# Tuning an antibody interface on a MoaD/ThiS family protein

The antibody Fv covers a surface of this bacterial MoaD/ThiS family protein that runs from a largely hydrophobic patch of strands onto the C-terminal tail, with charged residues around its rim. All structures and binding effects described here are computed, and none has been measured.

Target sequence: MHIVVRLHGSFRVGRFREELRPYPEGTTAAQVVLDLDIPLNQPDIVIVNDERATLDRVLRDGDLLALFPLVAGG

Starting design: VH: EVKLEESGGGLVQPGGSMKLSCVASGFTDDDYSFNWVRQSPEKGLEWVAEIKHEDDKYVTYYAESVKGRFTISSDKSKRSVYLQMNNLRAEDTGIYFCSLTVFFYSYWGQGTLVTVSS VL: QAVVTQESALTTSPGETVTLTCRSSTGAIKSLKNANWVQEKPDHLFTGLIGGYGVRIPGVPARFSGSLIGDKAALTITGAQTDDEAIYFCALYLNNQWVFGGGTKLTVL

Co-folded model of the target and the binder:
């Protein structure tokens, strides 16, 4: 299946802004986060198809996954 | 911690001009928006203008009551937003707040008073 | 022009659950994506409470939550405290404009 992954804030550094990526059927948002070398405790807001979600969300073909870190202070 | 500080308010005569400033700190993200919102006893909270930064571009929006008289602008390197107010009227009197939206979080300043009176 | 309507005043007691509502004149609110809640305390101290998608602004107590109830956006205070006495504004982003409600004065007795 293919997922549109959209990154925000610090997650973009050394990665990408938005990318269509292949994943096995049954892949969760957490597994995408780990694939991107992002620690699981760093995503603050997770959006799937205009809906707030959690990292245990099972993704489906054509889903848009948007990941937001904590707003950086200092 | 995100912090906002407005400045530039004061007393001005009808037909006069004034420029408000707001500086934000405690965030480093490149996609965000500033809004000016004013409060008066007669109208409560009233949105005035927005400058929205996304994908290294920006777009501005204005309330109909201020279109053509007010100009919102920003300086991304200073994390600052400005409101140039021309041809001021008595009904523009109020406390002007800047508000920052980063992702889905909104933060508010303490406000600056604008009084338009003879 | 769009109008955002809120209850003008509500009274509750410490420890009670109270729900404030927000309705749009343009139709049913189908998503919290563009629905914000802001608290005003004396003297003109505004604090964001709930941002888009019902997210709680960092530092806001967990007793505050945003939801959809029917065709309205809602702010619920679970276990109200005397310090929650304030004016609460709903703001909706409609047609590239923020539209504020008239605010709900919450009294905690």
């Amino acid at each position: 299946m293919h997922i549109v992954v959209r990154l925000h804030g610090s997650f973009r550094v050394g990665r990408f802004r938005e990318e269509l990526r292949p994943y096995p059927e049954g892949t969760t948002a957490a597994q995408v986060v780990l694939d991107l070398d992002i620690p699981l405790n760093q995503p603050d807001i997770v959006i799937v198809n205009d809906e707030r979600a959690t990292l245990d969300r099972v993704l489906r073909d054509g889903d848009l996954l948007a990941l937001f870190p904590l707003v950086a202070g200092g | 911690e995100v912090k906002l500080e407005e400045s530039g308010g004061g007393l001005v005569q009808p037909g006069g001009s004034m420029k408000l400033s707001c500086v934000a700190s405690g965030f480093t993200d490149d996609d965000y928006s500033f809004n000016w919102v004013r409060q008066s006893p007669e109208k409560g909270l009233e949105w005035v203008a927005e400058i929205k930064h996304e994908d290294d571009k920006y777009v501005t929006y204005y309330a109909e009551s201020v279109k053509g008289r007010f100009t919102i602008s920003s300086d991304k390197s200073k994390r600052s937003v400005y409101l140039q107010m021309n041809n001021l009227r008595a009904e523009d009197t109020g406390i002007y707040f800047c508000s920052l939206t980063v992702f889905f979080y909104s933060y508010w300043g303490q406000g600056t008073l604008v009084t338009v009176s003879s | 022009q769009a109008v955002v309507t809120q209850e003008s005043a509500l009274t509750t007691s410490p420890g009670e659950t109270v729900t404030l509502t927000c309705r749009s004149s343009t139709g049913a609110i189908k998503s919290l994506k563009n629905a914000n809640w802001v608290q005003e305390k004396p003297d003109h101290l505004f604090t964001g409470l709930i941002g888009g998608y019902g997210v709680r602004i960092p530092g806001v107590p967990a007793r505050f939550s945003g939801s959809l109830i029917g065709d309205k956006a809602a702010l619920t205070i679970t276990g109200a405290q005397t310090d929650d006495e304030a004016i609460y504004f709903c703001a909706l982003y409609l047609n590239n404009q923020w539209v504020f409600g008239g605010g709900t004065k919450l009294t905690v007795l």

Numbering is sequential along each chain. Antibody residues are marked HC (heavy chain) or LC (light chain).

Initially, HC Phe103, Phe104 and Tyr105 in CDR-H3 cover the patch, while HC Asp31, HC Asp55 and LC Lys33 form salt bridges at the rim. Each variant is built on, and compared with, the running best.

## HC glycine 26 to valine, aspartate 31 to valine and phenylalanine 104 to aspartate

Predicted binding is far weaker, and the complex cannot be modelled reliably. HC Gly26 only grazed the target's tail, but HC Asp31 paired with target Arg12 and Arg17, and HC Phe104 covered target Ile45, Ile47 and Phe68. Removing salt bridges and putting charge against a hydrophobic patch are both plausible costs.

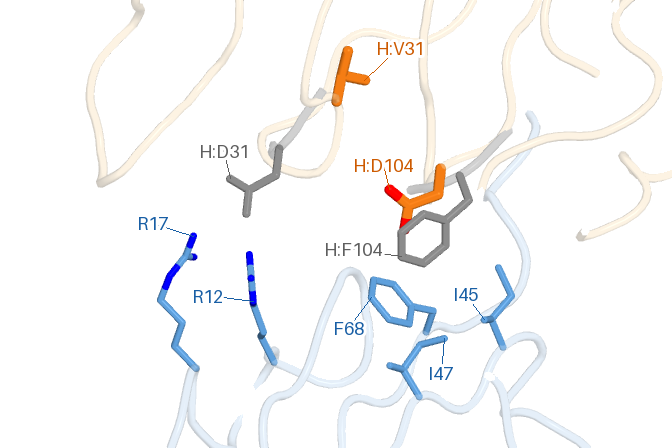
HC Asp104 and Val31, overlaid on the earlier pose near target Arg12, Arg17, Ile45, Ile47 and Phe68, with old side chains gray, new ones orange and target residues blue. Each close-up shows one of several predicted models, with close polar atoms joined by dashes; the description keeps to bonds found in a majority of the models.

## HC aspartate 31 to phenylalanine, phenylalanine 104 to leucine and tyrosine 105 to asparagine

These replacements are predicted to weaken binding greatly, again leaving no dependable pose. They remove the same salt bridges and two aromatic rings, including HC Tyr105, which hydrogen-bonded to target Asp44. Their separate effects are unknown.

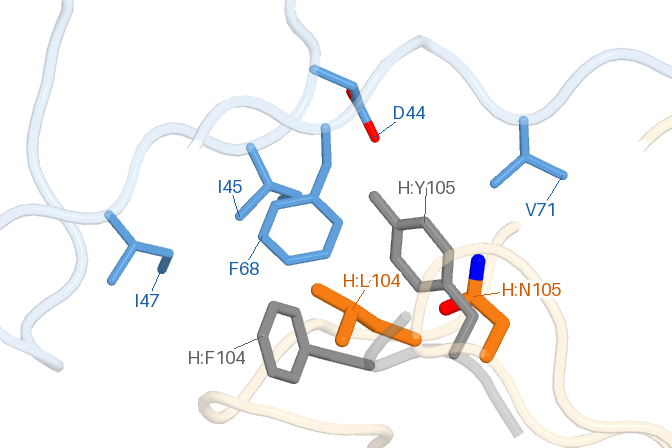
HC phenylalanine 104 to leucine and tyrosine 105 to asparagine, with target Asp44, Ile45, Ile47, Phe68 and Val71.

## HC phenylalanine 103 to tyrosine

Predicted binding is stronger, and this variant becomes the running best. Both rings lie against target His8, Phe68, Pro69 and Val71, so the contacts do not explain the gain. The added hydroxyl may suit the polar edge of this site.

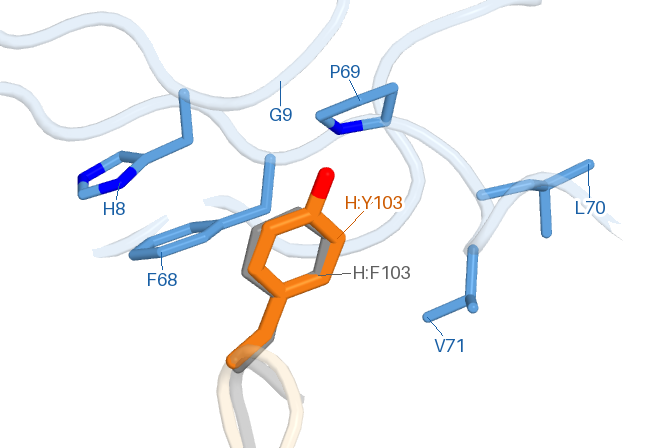
HC phenylalanine 103 to tyrosine, with target His8, Gly9, Phe68, Pro69 and Val71.

## HC tyrosine 105 to asparagine

On its own, this replacement is predicted to weaken binding. Tyrosine reached target Asp44 while resting on Ile45 and Val71. Asparagine, probably too short, loses the hydrogen bond and only brushes the hydrophobic pair. A new bond from HC Tyr103 to the target Gly9 backbone does not compensate.

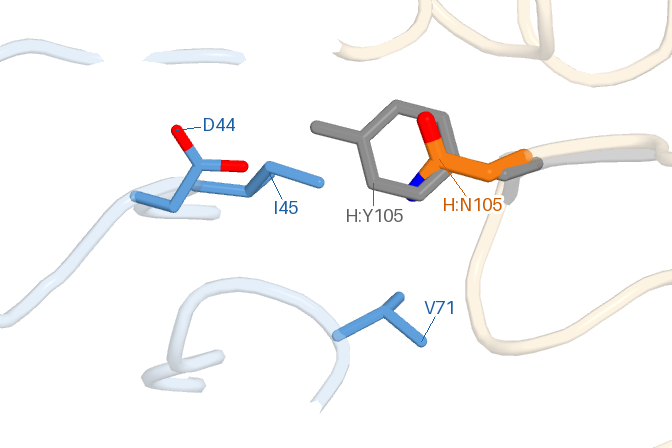
HC tyrosine 105 to asparagine, with target Asp44, Ile45 and Val71.

## HC threonine 28 to serine, aspartate 31 to glutamate and tyrosine 105 to arginine

Together these give stronger predicted binding and a new running best. HC Arg105 trades tyrosine's packing and hydrogen bond for a salt bridge with target Asp44. The longer HC Glu31 keeps target Arg12, releases Arg17 and hydrogen-bonds to His8. HC Ser28 bonds to the backbone of target Ala72 and Gly73, where threonine made little contact.

Hydrogen bonds also appear from HC Asp29, HC Tyr103 and LC Ser31 to target Ala72, Gly9 and Asp50, respectively, while some packing is lost. Better polar pairing may explain the gain, but no single replacement can be credited.

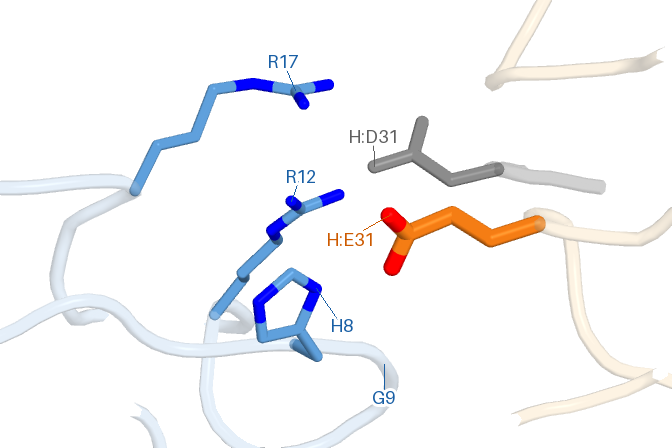
HC aspartate 31 to glutamate, with target His8, Gly9, Arg12 and Arg17.

## HC aspartate 29 to asparagine

Predicted binding is essentially unchanged, so aspartate stays. Asparagine preserves the contact with target Val71 and the hydrogen bond to the Ala72 backbone, suggesting that negative charge is dispensable here.

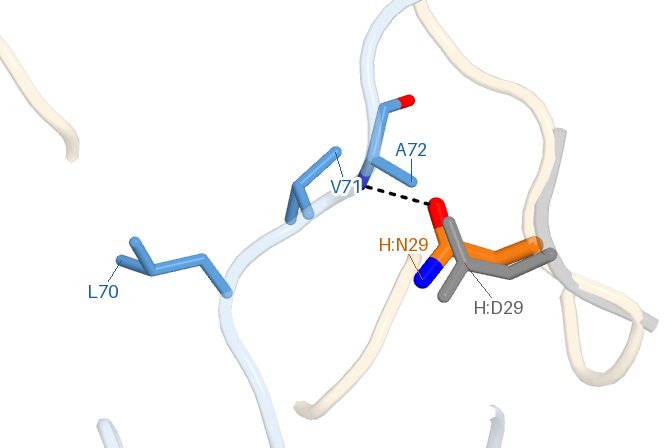
HC aspartate 29 to asparagine, with target Leu70, Val71 and Ala72.

## HC tyrosine 103 to aspartate

This replacement is predicted to weaken binding sharply. Tyrosine lay against target Phe68 and Pro69 and bonded to Gly9, whereas aspartate packs only against Val71. HC Ser28 and Asp29 also lose their bonds to the tail. A small, charged group probably cannot fill this largely nonpolar site.

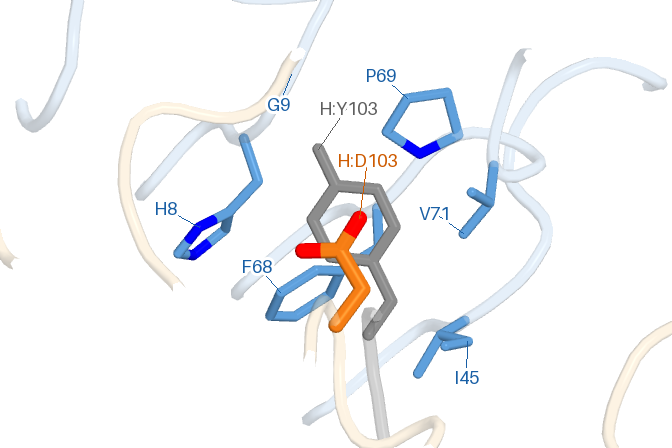
HC tyrosine 103 to aspartate, with target His8, Gly9, Phe68, Pro69 and Val71.

## HC serine 28 to threonine and tyrosine 103 to aspartate; LC serine 31 to asparagine

Here too, predicted binding is much weaker. HC Asp103 touches target Phe68 and Val71 but misses Gly9 and Pro69. HC Thr28 leaves the tail, and LC Asn31 loses serine's bond to target Asp50. New salt bridges from HC Asp30 and Glu31 to the target's arginines do not rescue the variant.

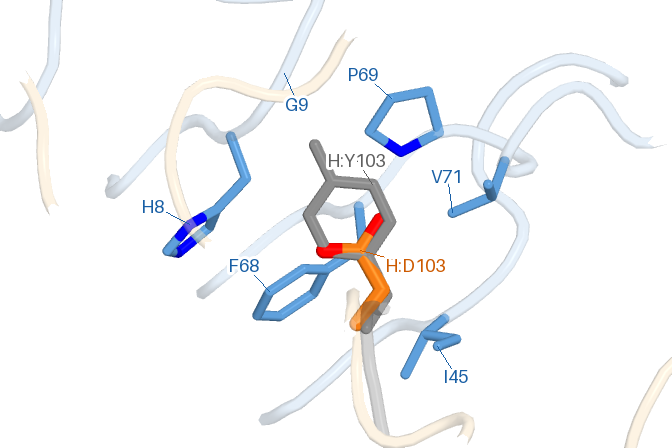
HC tyrosine 103 to aspartate, with target Gly9, Ile45, Phe68, Pro69 and Val71.

## HC tyrosine 103 to isoleucine; LC tyrosine 53 to leucine

The pair is predicted to weaken binding severely, and no trustworthy pose emerges. LC Tyr53 lay across target Ile47, Asp50 and Arg52 and hydrogen-bonded to Asp50. Both replacements remain hydrophobic but give up a flat ring and a hydroxyl, and either could be responsible.

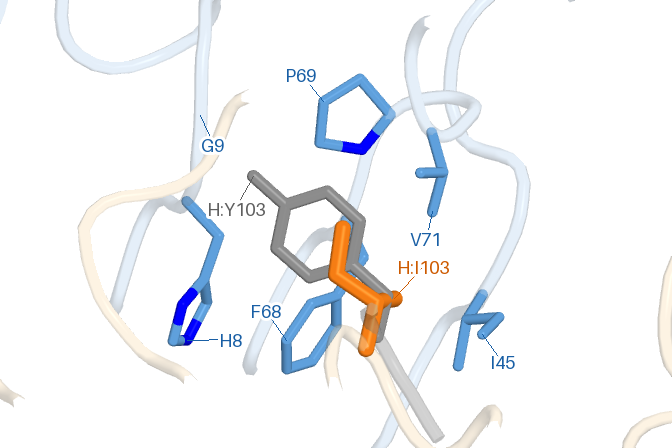
HC tyrosine 103 to isoleucine, with target His8, Gly9, Phe68, Pro69 and Val71.

## LC serine 31 to glycine and tyrosine 53 to isoleucine

Predicted binding is far weaker. LC Ile53 still packs against target Ile47 and Arg52, but both hydrogen bonds to target Asp50 vanish. That carboxylate appears to need donors, which neither new side chain supplies.

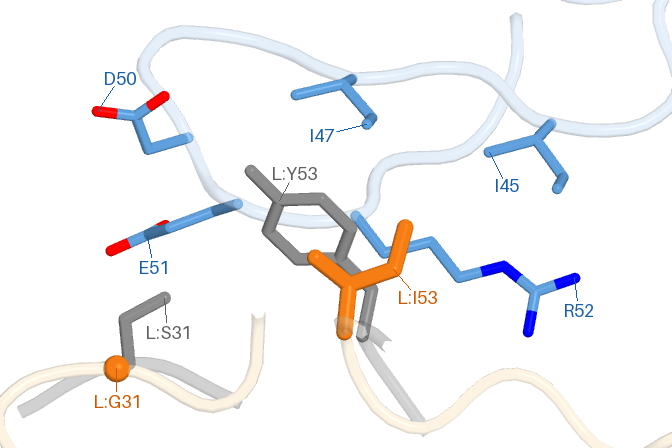
LC tyrosine 53 to isoleucine and serine 31 to glycine, with target Ile47, Asp50 and Arg52.

## HC phenylalanine 104 to leucine; LC serine 31 to alanine

This variant has weaker predicted binding. HC Leu104 retains target Ile45 and Phe68, though perhaps less snugly. LC Ala31 touches target Asp50 without hydrogen-bonding, and HC Tyr103 loses its bond to target Gly9. Either replacement could account for the decline.

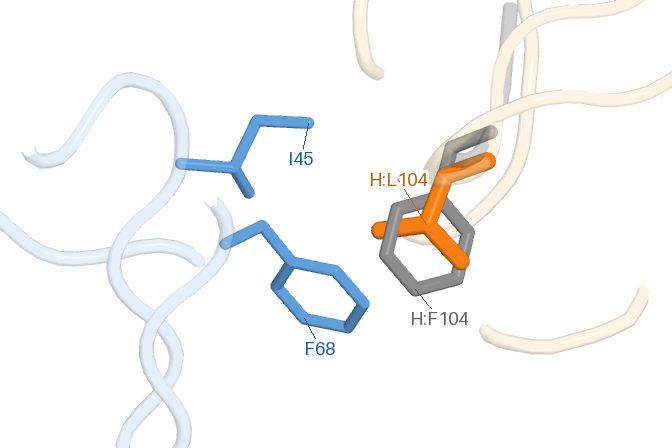
HC phenylalanine 104 to leucine, with target Ile45 and Phe68.

## HC glutamate 31 to leucine; LC serine 31 to isoleucine

These replacements are predicted to weaken binding. HC Leu31 cannot make glutamate's bonds to target His8 and Arg12, and LC Ile31 leaves target Asp50. HC Asp30 takes over His8 and Arg12, but HC Ser28 and Asp29 lose their bonds to the tail. Nonpolar side chains seem poorly matched to the rim.

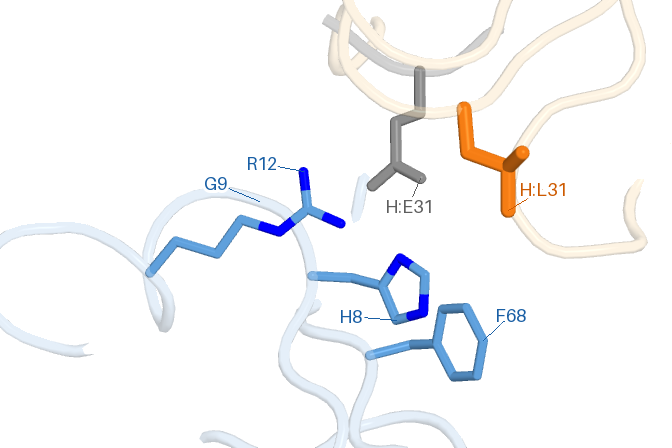
HC glutamate 31 to leucine, with target His8, Gly9, Arg12 and Phe68.

## LC lysine 33 to arginine

Predicted binding stays about level, and lysine is kept. Its original salt bridge with target Asp50 has faded to a glancing contact in the running best, and arginine comes no closer to restoring it.

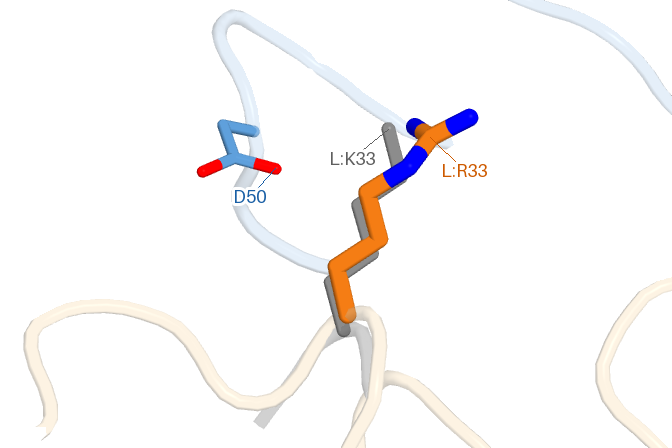
LC lysine 33 to arginine, with target Asp50.

## HC aspartate 29 to glutamate and serine 106 to alanine

The pair is predicted to strengthen binding, making this the running best. Like aspartate, HC Glu29 packs against target Val71 and Ala72 and bonds to the Ala72 backbone. Neither residue at HC 106 contacts the target consistently, and HC Ser28 loses its bond to target Gly73. The contacts leave the gain unexplained.

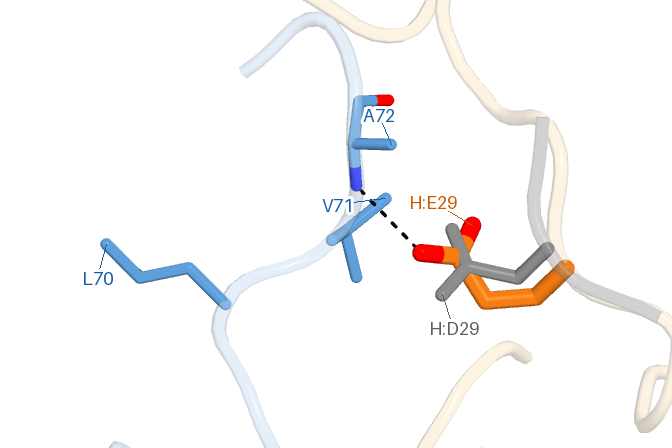
HC aspartate 29 to glutamate, with target Leu70, Val71 and Ala72.

## HC serine 28 to threonine, glutamate 54 to valine and arginine 105 to tyrosine

Predicted binding is weaker, although HC Thr28 gains a backbone bond to target Ala72. HC Val54 loses a marginal contact with target Arg12. HC Tyr105 packs against target Ile45 and Val71 but exchanges the Asp44 salt bridge for a hydrogen bond. Lost charge pairing is a plausible cause, though it is not isolated.

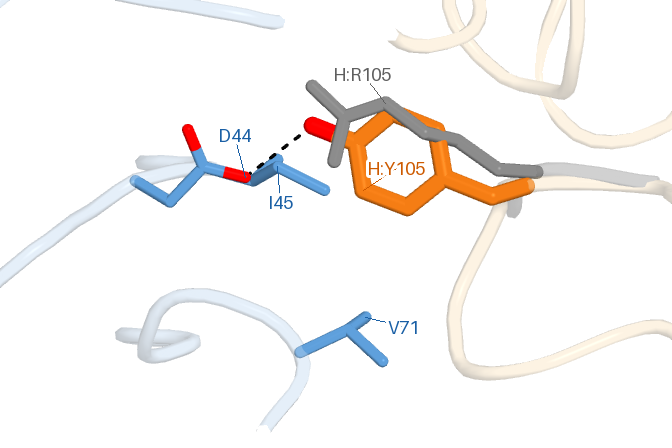
HC arginine 105 to tyrosine, with target Asp44, Ile45 and Val71.

## HC glutamate 29 to arginine

Reversing this charge is predicted to weaken binding. Arginine abandons target Val71 and Ala72 and merely skims Gly74, despite new bonds from HC Asp30 to target Gly9 and Arg12. Since neutral asparagine matched aspartate earlier, arginine's bulk or positive charge is a likelier problem than the missing acid.

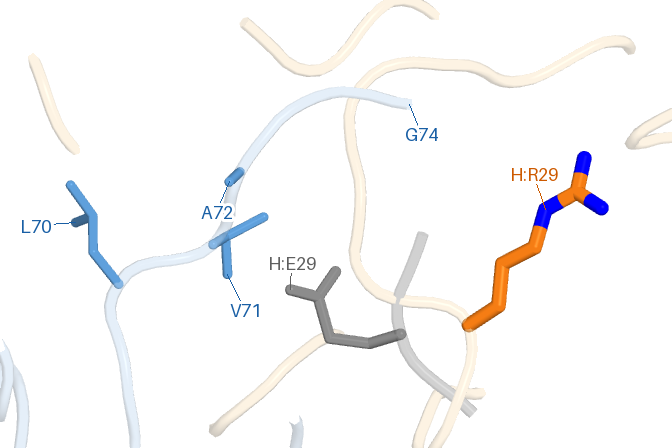
HC glutamate 29 to arginine, with target Val71, Ala72 and Gly74.

## What the target asks of a binder

The best design overall carries HC Ser28, Glu29, Glu31, Tyr103, Arg105 and Ala106 with the original light chain. Its predicted binding is far stronger than at the start, and its interface is modelled with confidence.

Final design: VH: EVKLEESGGGLVQPGGSMKLSCVASGFSEDEYSFNWVRQSPEKGLEWVAEIKHEDDKYVTYYAESVKGRFTISSDKSKRSVYLQMNNLRAEDTGIYFCSLTVYFRAYWGQGTLVTVSS VL: QAVVTQESALTTSPGETVTLTCRSSTGAIKSLKNANWVQEKPDHLFTGLIGGYGVRIPGVPARFSGSLIGDKAALTITGAQTDDEAIYFCALYLNNQWVFGGGTKLTVL

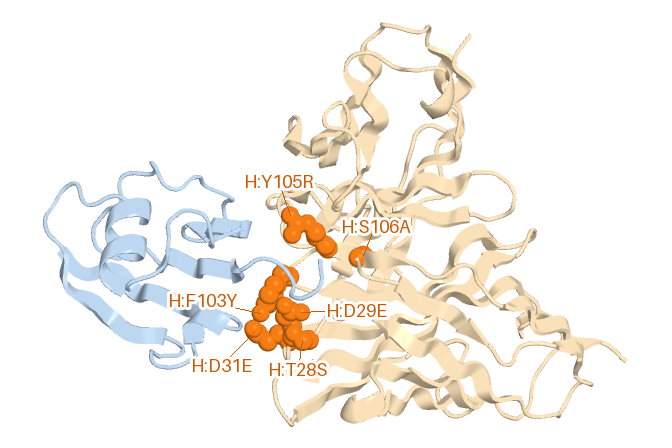
The final complex, with the target pale blue, the antibody pale orange and replaced side chains as orange spheres.

At the center, the predictions favor aromatic rings: HC Tyr103 against target His8, Phe68 and Pro69, bonding to Gly9, and HC Phe104 against target Ile45 and Phe68. HC Val102 and LC Val55 extend the hydrophobic cover.

At the rim, they favor complementary polar groups. HC Glu31 and Asp55 meet target Arg12 and Arg17, HC Arg105 reaches target Asp44, and LC Ser31 and Tyr53 offer hydroxyls to target Asp50. HC 29 needs a polar side chain, such as glutamate, that can bond to the tail's backbone. Several of these preferences rest on combined replacements.

The predictions argue most directly against aspartate at HC 103, asparagine at HC 105 and arginine at HC 29. More tentatively, they discourage shrinking or charging HC 104 and placing nonpolar residues opposite target Arg12 or Asp50.